Designing a minibinder against a bacterial ribosomal subunit interface protein

Target, bacterial ribosomal subunit interface protein: MNIIINEQKLKISDRLRQRIQNKFDKGLEKFLRNYQEDLKVASLSIEKLARAGYQIKFDMNLPGLPINIKDTHKVLIDGVVRVRNQAKRQIKKYLEKLRPY

Starting binder: GGVILESGKVVELKSGNKVYDFTFYNTKTKKRASVFISKNLVSIFDNNHSYTLEQFEKKVKKSGSPFKRSVLKIIRIMRKILFR

Computed backbone of the complex, before any changes:
């Protein structure tokens, strides 16, 4: 899948961008295998807070499943992983509802 | 209110198809909306909500702010430029 990172009040290196992309691929790709490529695109917005910490937003629009997750964390990569895990739970739950019986 | 197209990013998919991400900034509310534009779909992320283009058009028609109306106009222009 493809993560488009939008940072506010910080700079994110290309290396960190790739690390974030890899965490989403390893976490989510197996659940999204059957979707078309342009559906497997998400926005990850990262804002550095005035005090220590980051606000992290994940937005994605799968057919029948809009995903909008917001979280804050003092450590950026841990916050990204938390948001990914929340997205994973929503995707898994939705796919389980779609399974034919 | 005032609308700024704050950034435009592009992701090339493995197929060679492109997805464009435009970030719009509302100078009055200081909030941002993100818009994904690809060959076959548009997604609008505004105010912690996701819209298809059809849903966003209905929202704008019913109660669209100057910001939302401007974003919709720009989406329509960009789709024509980027994907004919």
């Amino acid at each position: 899948m493809n993560i488009i990172i939008n940072e506010q009040k910080l700079k994110i290196s290309d290396r960190l961008r790739q690390r974030i992309q890899n965490k989403f691929d390893k976490g989510l790709e197996k659940f999204l295998r059957n979707y078309q490529e342009d559906l497997k695109v998400a926005s990850l917005s990262i804002e550095k807070l005035a005090r220590a910490g980051y606000q992290i937003k994940f937005d994605m629009n799968l057919p029948g499943l809009p995903i909008n997750i917001k979280d804050t964390h003092k450590v950026l990569i841990d916050g990204v992983v938390r948001v990914r895990n929340q997205a994973k739970r929503q995707i898994k739950k939705y796919l389980e509802k779609l399974r034919p019986y | 209110g005032g609308v700024i197209l704050e950034s435009g990013k592009v992701v090339e998919l493995k197929s060679g198809n492109k997805v464009y991400d435009f970030t719009f900034y509302n100078t009055k509310t200081k909030k941002r909306a993100s818009v994904f534009i690809s060959k076959n779909l548009v997604s609008i992320f505004d105010n912690n909500h996701s819209y298809t283009l059809e849903q966003f058009e209905k929202k704008v028609k019913k109660s669209g702010s100057p910001f939302k109306r401007s974003v919709l106009k720009i989406i329509r222009i960009m789709r024509k430029i980027l994907f004919r």

All structures and binding outcomes here were predicted by computation rather than measured.

Trial 1. Benchmarked against the starting design, the first template, F45L ranked far lower for predicted binding. The binder's F45 had rested against D59, M60 and N61 on a target strand, and with leucine no reliable complex emerged. A smaller, branched side chain may not replace a broad, flat ring there.

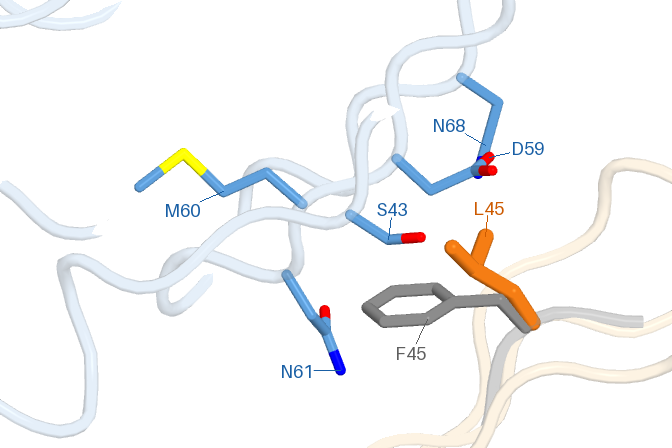
F45L, overlaid on the earlier pose near target D59, M60 and N61, with the old side chain gray, the new one orange and target residues blue. Throughout, dashed lines are the polar contacts of just the one model drawn; a bond that most other predictions lack is treated as absent in the text.

Trial 2. With F45K, the binder was expected to bind far less tightly. Lysine could in principle pair with target D59, but the model could not place this variant convincingly. A flexible, charged chain was apparently no substitute for the ring.

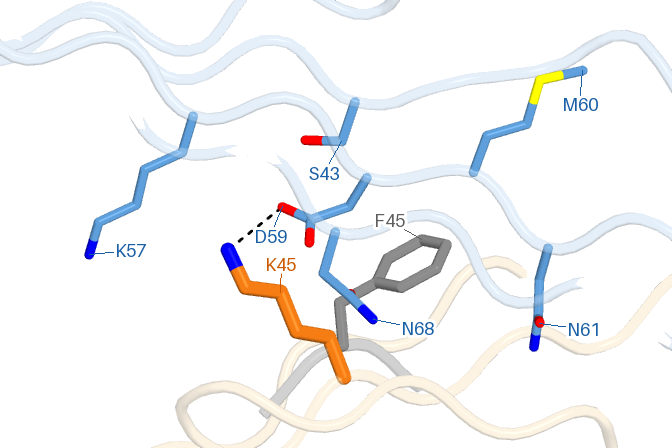
F45K near target K57, D59, M60 and N61.

Trial 3. In predicted binding, K9M was severely impaired. The binder's K9 had lain against target I4, hydrogen-bonded to N6 and the I5 backbone, and formed a salt bridge with E7, despite the like charge of R17 nearby. Methionine left the binding position uncertain, suggesting that lysine's charged tip mattered.

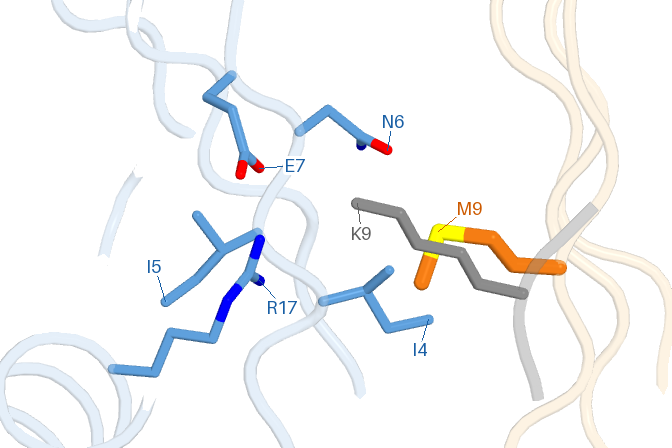
K9M near target I4, I5, N6, E7 and R17.

Trial 4. V11A looked like a wash in the predictions. The binder's valine had touched target N2 and I4, whereas alanine reached only I4, so the N2 contact seemed dispensable. The template stayed unchanged.

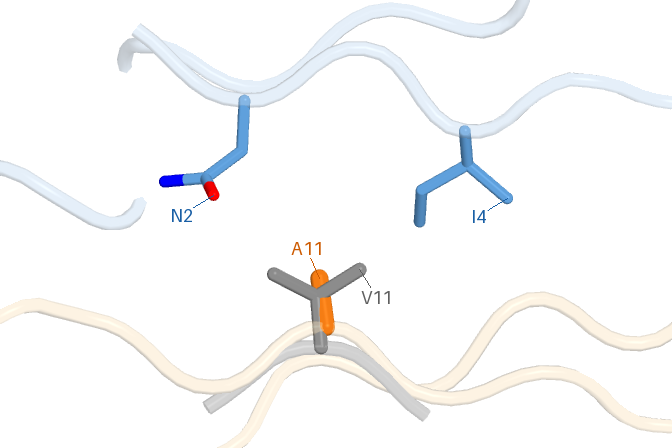
V11A near target N2 and I4.

Trial 5. As a result of L41Y, predicted affinity rose. In this binder loop, tyrosine kept leucine's packing against D38 and L39 on a target helix and added a hydrogen bond to the D38 backbone. That combination of ring and hydroxyl probably outweighed the loss of a bond between binder S38 and target D38. This variant became the template.

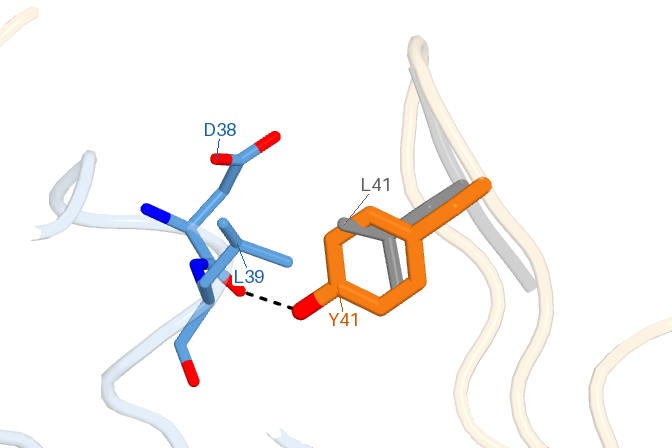
L41Y near target D38 and L39.

Trial 6. Against the new template, F45N ranked far lower for predicted binding. No dependable pose survived replacing the ring over target D59, M60 and N61 with a small amide. Aliphatic, charged and neutral polar substitutes had now all fared badly, pointing to a need for the ring's shape.

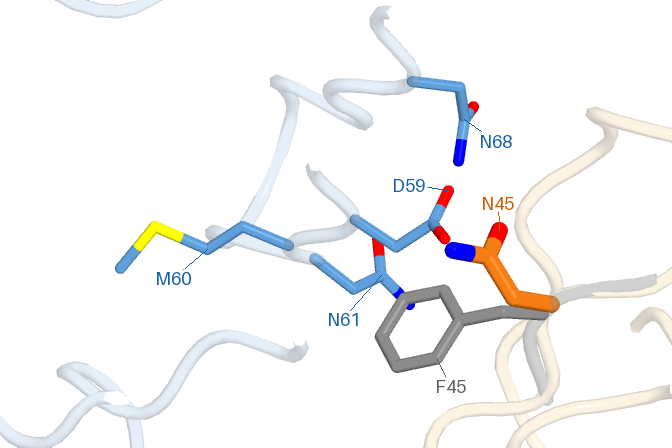
F45N, overlaid on the earlier pose near target D59, M60 and N61.

Trial 7. With Y51S, the binder was expected to bind much more weakly. Its Y51 had made a backbone hydrogen bond to target N61, and the mutant could not be positioned reliably. Serine has the same backbone, so the contacts did not explain this; perhaps the ring supported the binder's own fold.

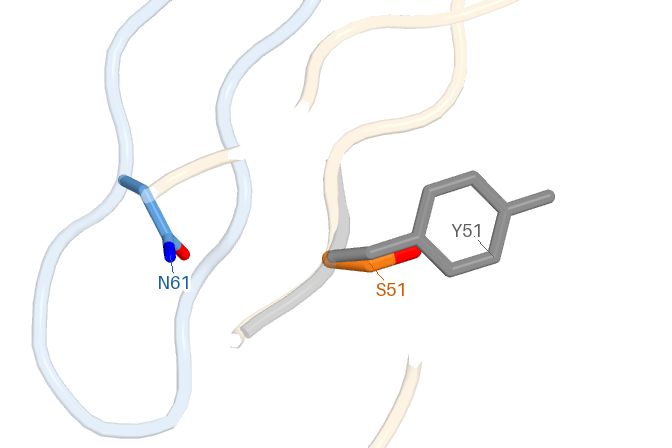
Y51S near target N61.

Trial 8. For V11W with Y41E, modelled binding was badly impaired, and no clear pose emerged. Tryptophan may have crowded the binder strand's contact with target N2 and I4. Glutamate removed the ring against D38 and L39 and may have been repelled by D38. Either mutation could have been responsible.

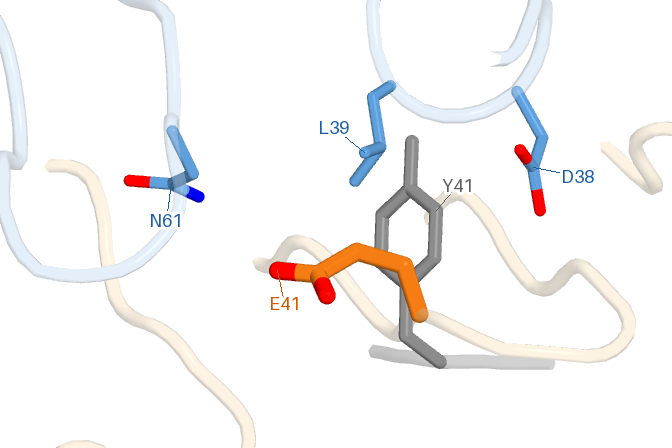
Y41E near target D38, L39 and N61.

Trial 9. K9L with N40H looked like a step backward in predicted binding. The binder's L9 still touched target I4 but lost lysine's bond to the I5 backbone and salt bridge to E7. Its H40 only grazed target D38, to which asparagine had hydrogen-bonded. Both mutations removed polar contacts, and their effects could not be separated.

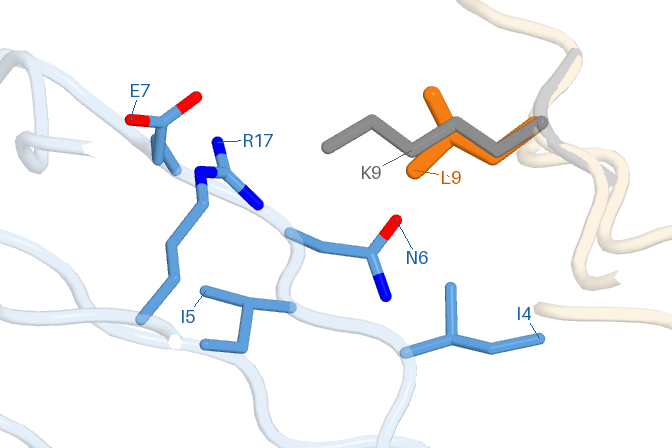
K9L near target I4, I5, N6, E7 and R17.

Trial 10. D21Y brought a large gain in predicted affinity. On the binder's third strand, aspartate had touched target I4 and hydrogen-bonded to N6. Tyrosine kept both interactions and also packed against N6 and S43, so it plausibly covered these target strands better. Elsewhere, binder S38 regained its bond to target D38 and binder N48 bonded to target K57, while K9 lost its salt bridge. D21Y was carried forward.

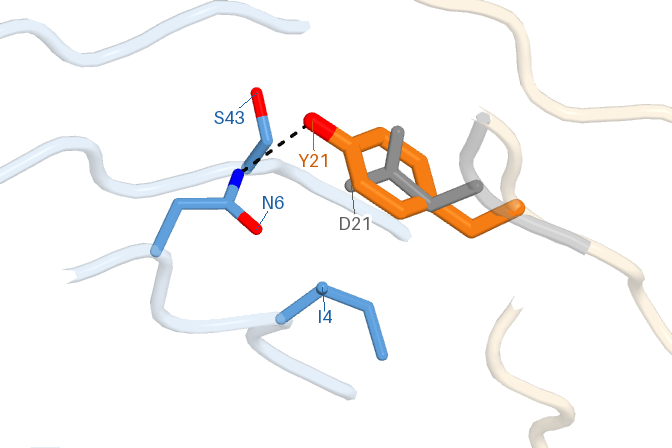
D21Y near target I4, N6 and S43.

Trial 11. Compared with the template, F36I with S43N ranked higher for predicted binding. The binder's I36 kept phenylalanine's contacts with target V41 and A42 but gave up I4 and S43, both already covered by binder Y21. The binder's N43 added a hydrogen bond to target N61, which serine had by then merely touched. Among other shifts, binder K9 settled against target I5 and N6, while Y21 and Y51 lost their hydrogen bonds. The pair entered the template, with neither mutation's share established.

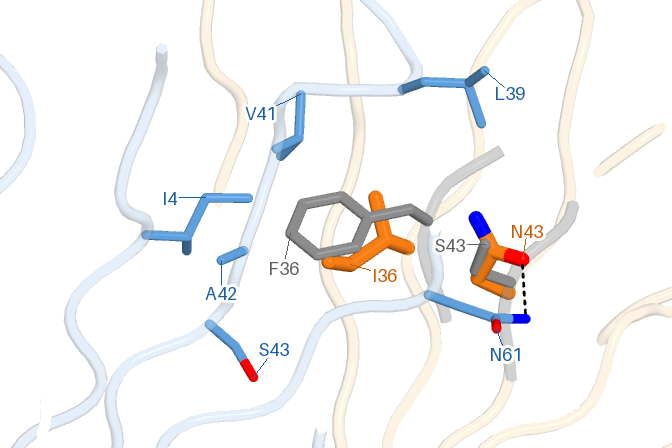
F36I and S43N near target I4, V41, A42, S43 and N61.

Trial 12. With S50A, the binder was expected to bind about as tightly. Alanine kept serine's packing against target N61 and P66 but lost its hydrogen bonds to N68 and the M60 backbone. Those bonds seemed to add little, perhaps because water could satisfy the same groups. The template kept serine.

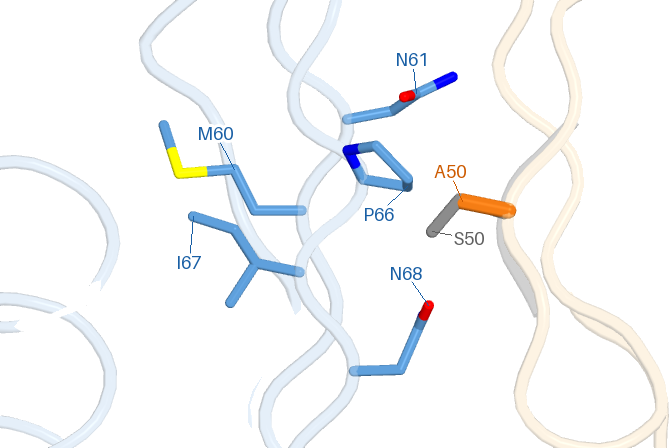
S50A near target M60, N61, P66 and N68.

Trial 13. Predicted binding was sharply impaired by I36F with N40K. The binder's restored F36 reached target I4 and S43 again, and K40 traded asparagine's hydrogen bonds for a salt bridge with target D38. Meanwhile, binder K9 lost its packing on target I5 and N6, and S50 its bond to M60. The new contacts looked attractive, but one or both mutations may have disturbed the wider fit.

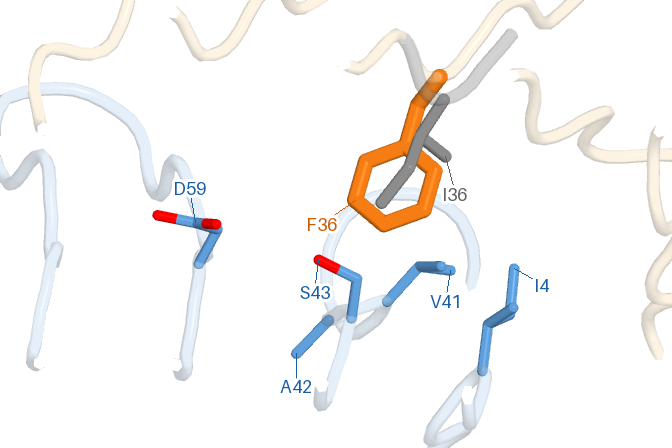
I36F near target I4, V41, A42 and S43.

Trial 14. H49N appeared to make little difference to predicted binding and was not adopted. Both histidine and asparagine on this binder strand only brushed target N68, so there was probably little to lose.

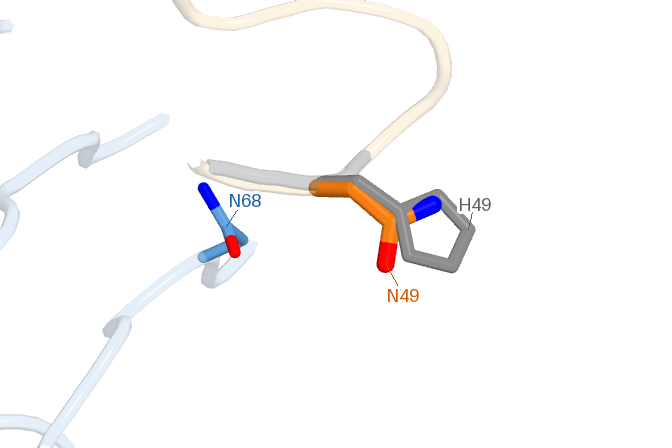
H49N near target N68.

Trial 15. As a result of I36F with S50A, much predicted affinity was lost. The binder's F36 added target S43 to its contacts, while A50 lost serine's hydrogen bonds and touched only P66. Binder K9 again slipped off target I5 and N6. Because S50A alone had been neutral, I36F was the likelier cause. Phenylalanine had been tolerated earlier, so it may have fitted poorly alongside the binder's newer N43.

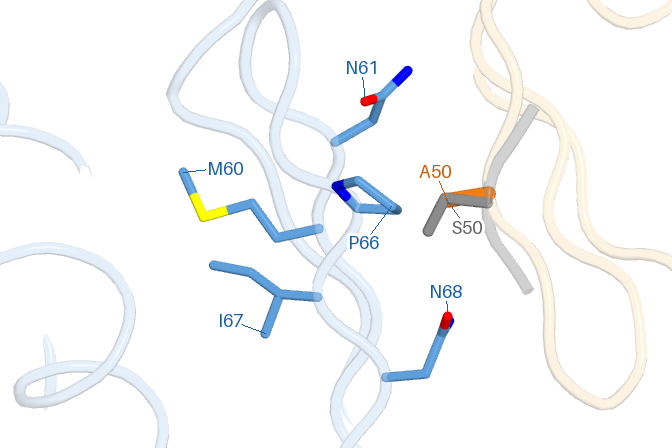
S50A near target M60, N61, P66 and N68.

Trial 16. Benchmarked against the template, Y41K ranked lower for predicted binding. The binder's Y41 had by now been hydrogen-bonding to target Q36 while packing on D38 and L39. Lysine kept only L39 and formed no salt bridge with D38, and neighboring binder N40 lost its bonds to D38. The ring may have helped seat the whole loop.

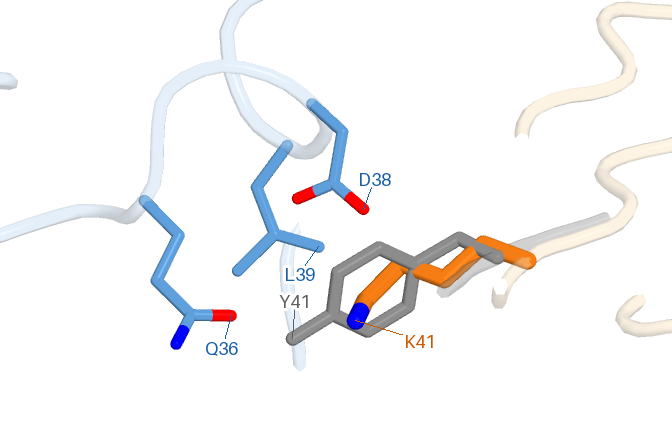
Y41K near target Q36, D38 and L39.

Trial 17. With S15R and S50I, the binder was expected to bind far less tightly. Its S15 had hydrogen-bonded to target E37 through both backbone and side chain, whereas arginine found no lasting contact despite its complementary charge. Binder I50 added packing on target I67 but lost serine's hydrogen bonds. Since S50A had shed those harmlessly, the lost E37 bonds or isoleucine's bulk were more plausible causes.

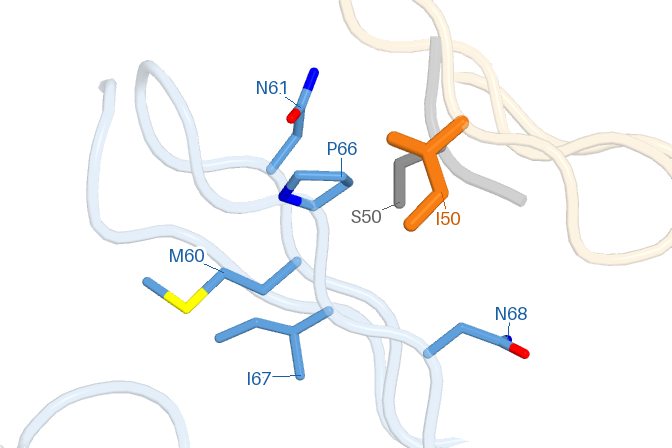
S50I near target M60, N61, P66, I67 and N68.

Trial 18. In modelled binding, S7D was essentially unchanged. Neither serine nor aspartate in this binder loop made sustained contact with the target, which probably explained why the added charge went unfelt. It was not kept.

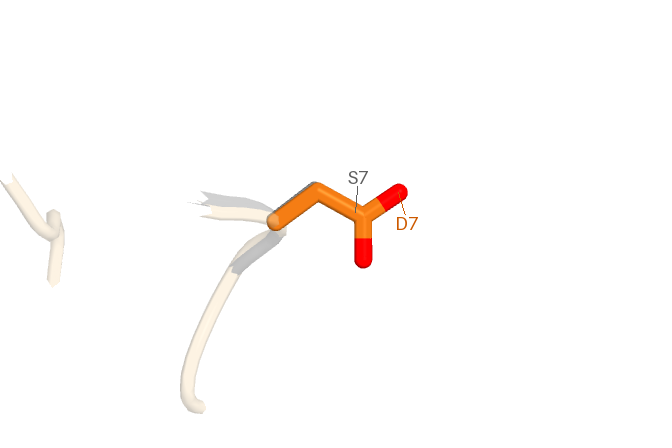
S7D, with no target residue close enough to draw.

Trial 19. K39S looked like an even trade in the predictions and was not adopted. Both residues in this binder loop only skimmed target D38, so lysine's charge had apparently contributed little. Binder K9's contact with target I5 and N40's backbone bond to D38 also disappeared without evident cost.

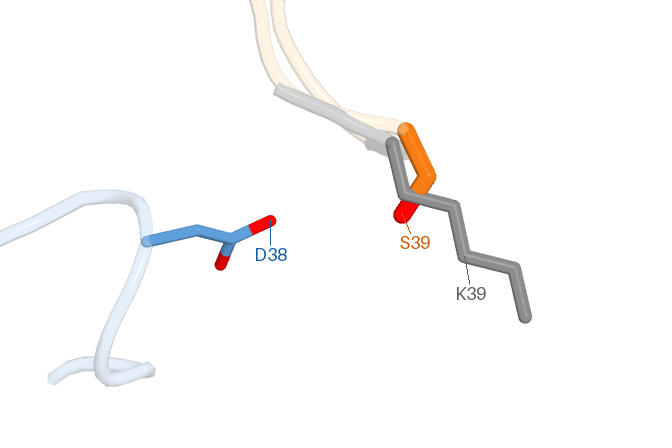
K39S near target D38.

The best design came from trial 11. It carried D21Y, F36I, L41Y and S43N, had a confidently modelled interface, and ranked far above the starting binder for predicted binding.

Final binder: GGVILESGKVVELKSGNKVYYFTFYNTKTKKRASVIISKNYVNIFDNNHSYTLEQFEKKVKKSGSPFKRSVLKIIRIMRKILFR

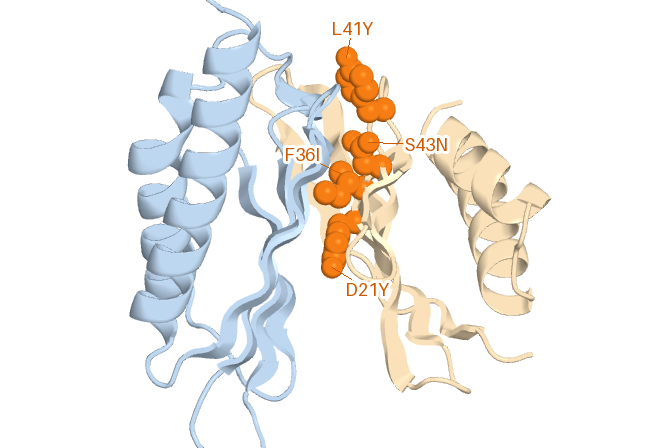
The final complex, with the target pale blue, the binder pale orange and side chains that differ from the start as orange spheres.

Overall, the predictions favored aromatic rings at key binder positions: F45 over target D59, M60 and N61, Y21 across I4, N6 and S43, and Y41 against Q36, D38 and L39. They also favored lysine at binder position 9, near target E7, and the smaller hydrophobic I36 against target V41 and A42, paired with N43 bonding to N61. Binder Y51 was worth keeping, possibly for the fold. Less certainly, so were the small polar S15 and N40, which bonded to target E37 and D38 but were only changed alongside other residues.

The predictions disfavored replacing F45, putting methionine at position 9, restoring F36 in the final setting, and introducing charges at position 41. A charge chosen simply to complement an acidic target residue never brought a predicted gain. Binder positions 7, 39 and 49 tolerated the polar substitutions tried, and 11 and 50 accepted alanine, although variants with bulkier residues at those last two fared poorly.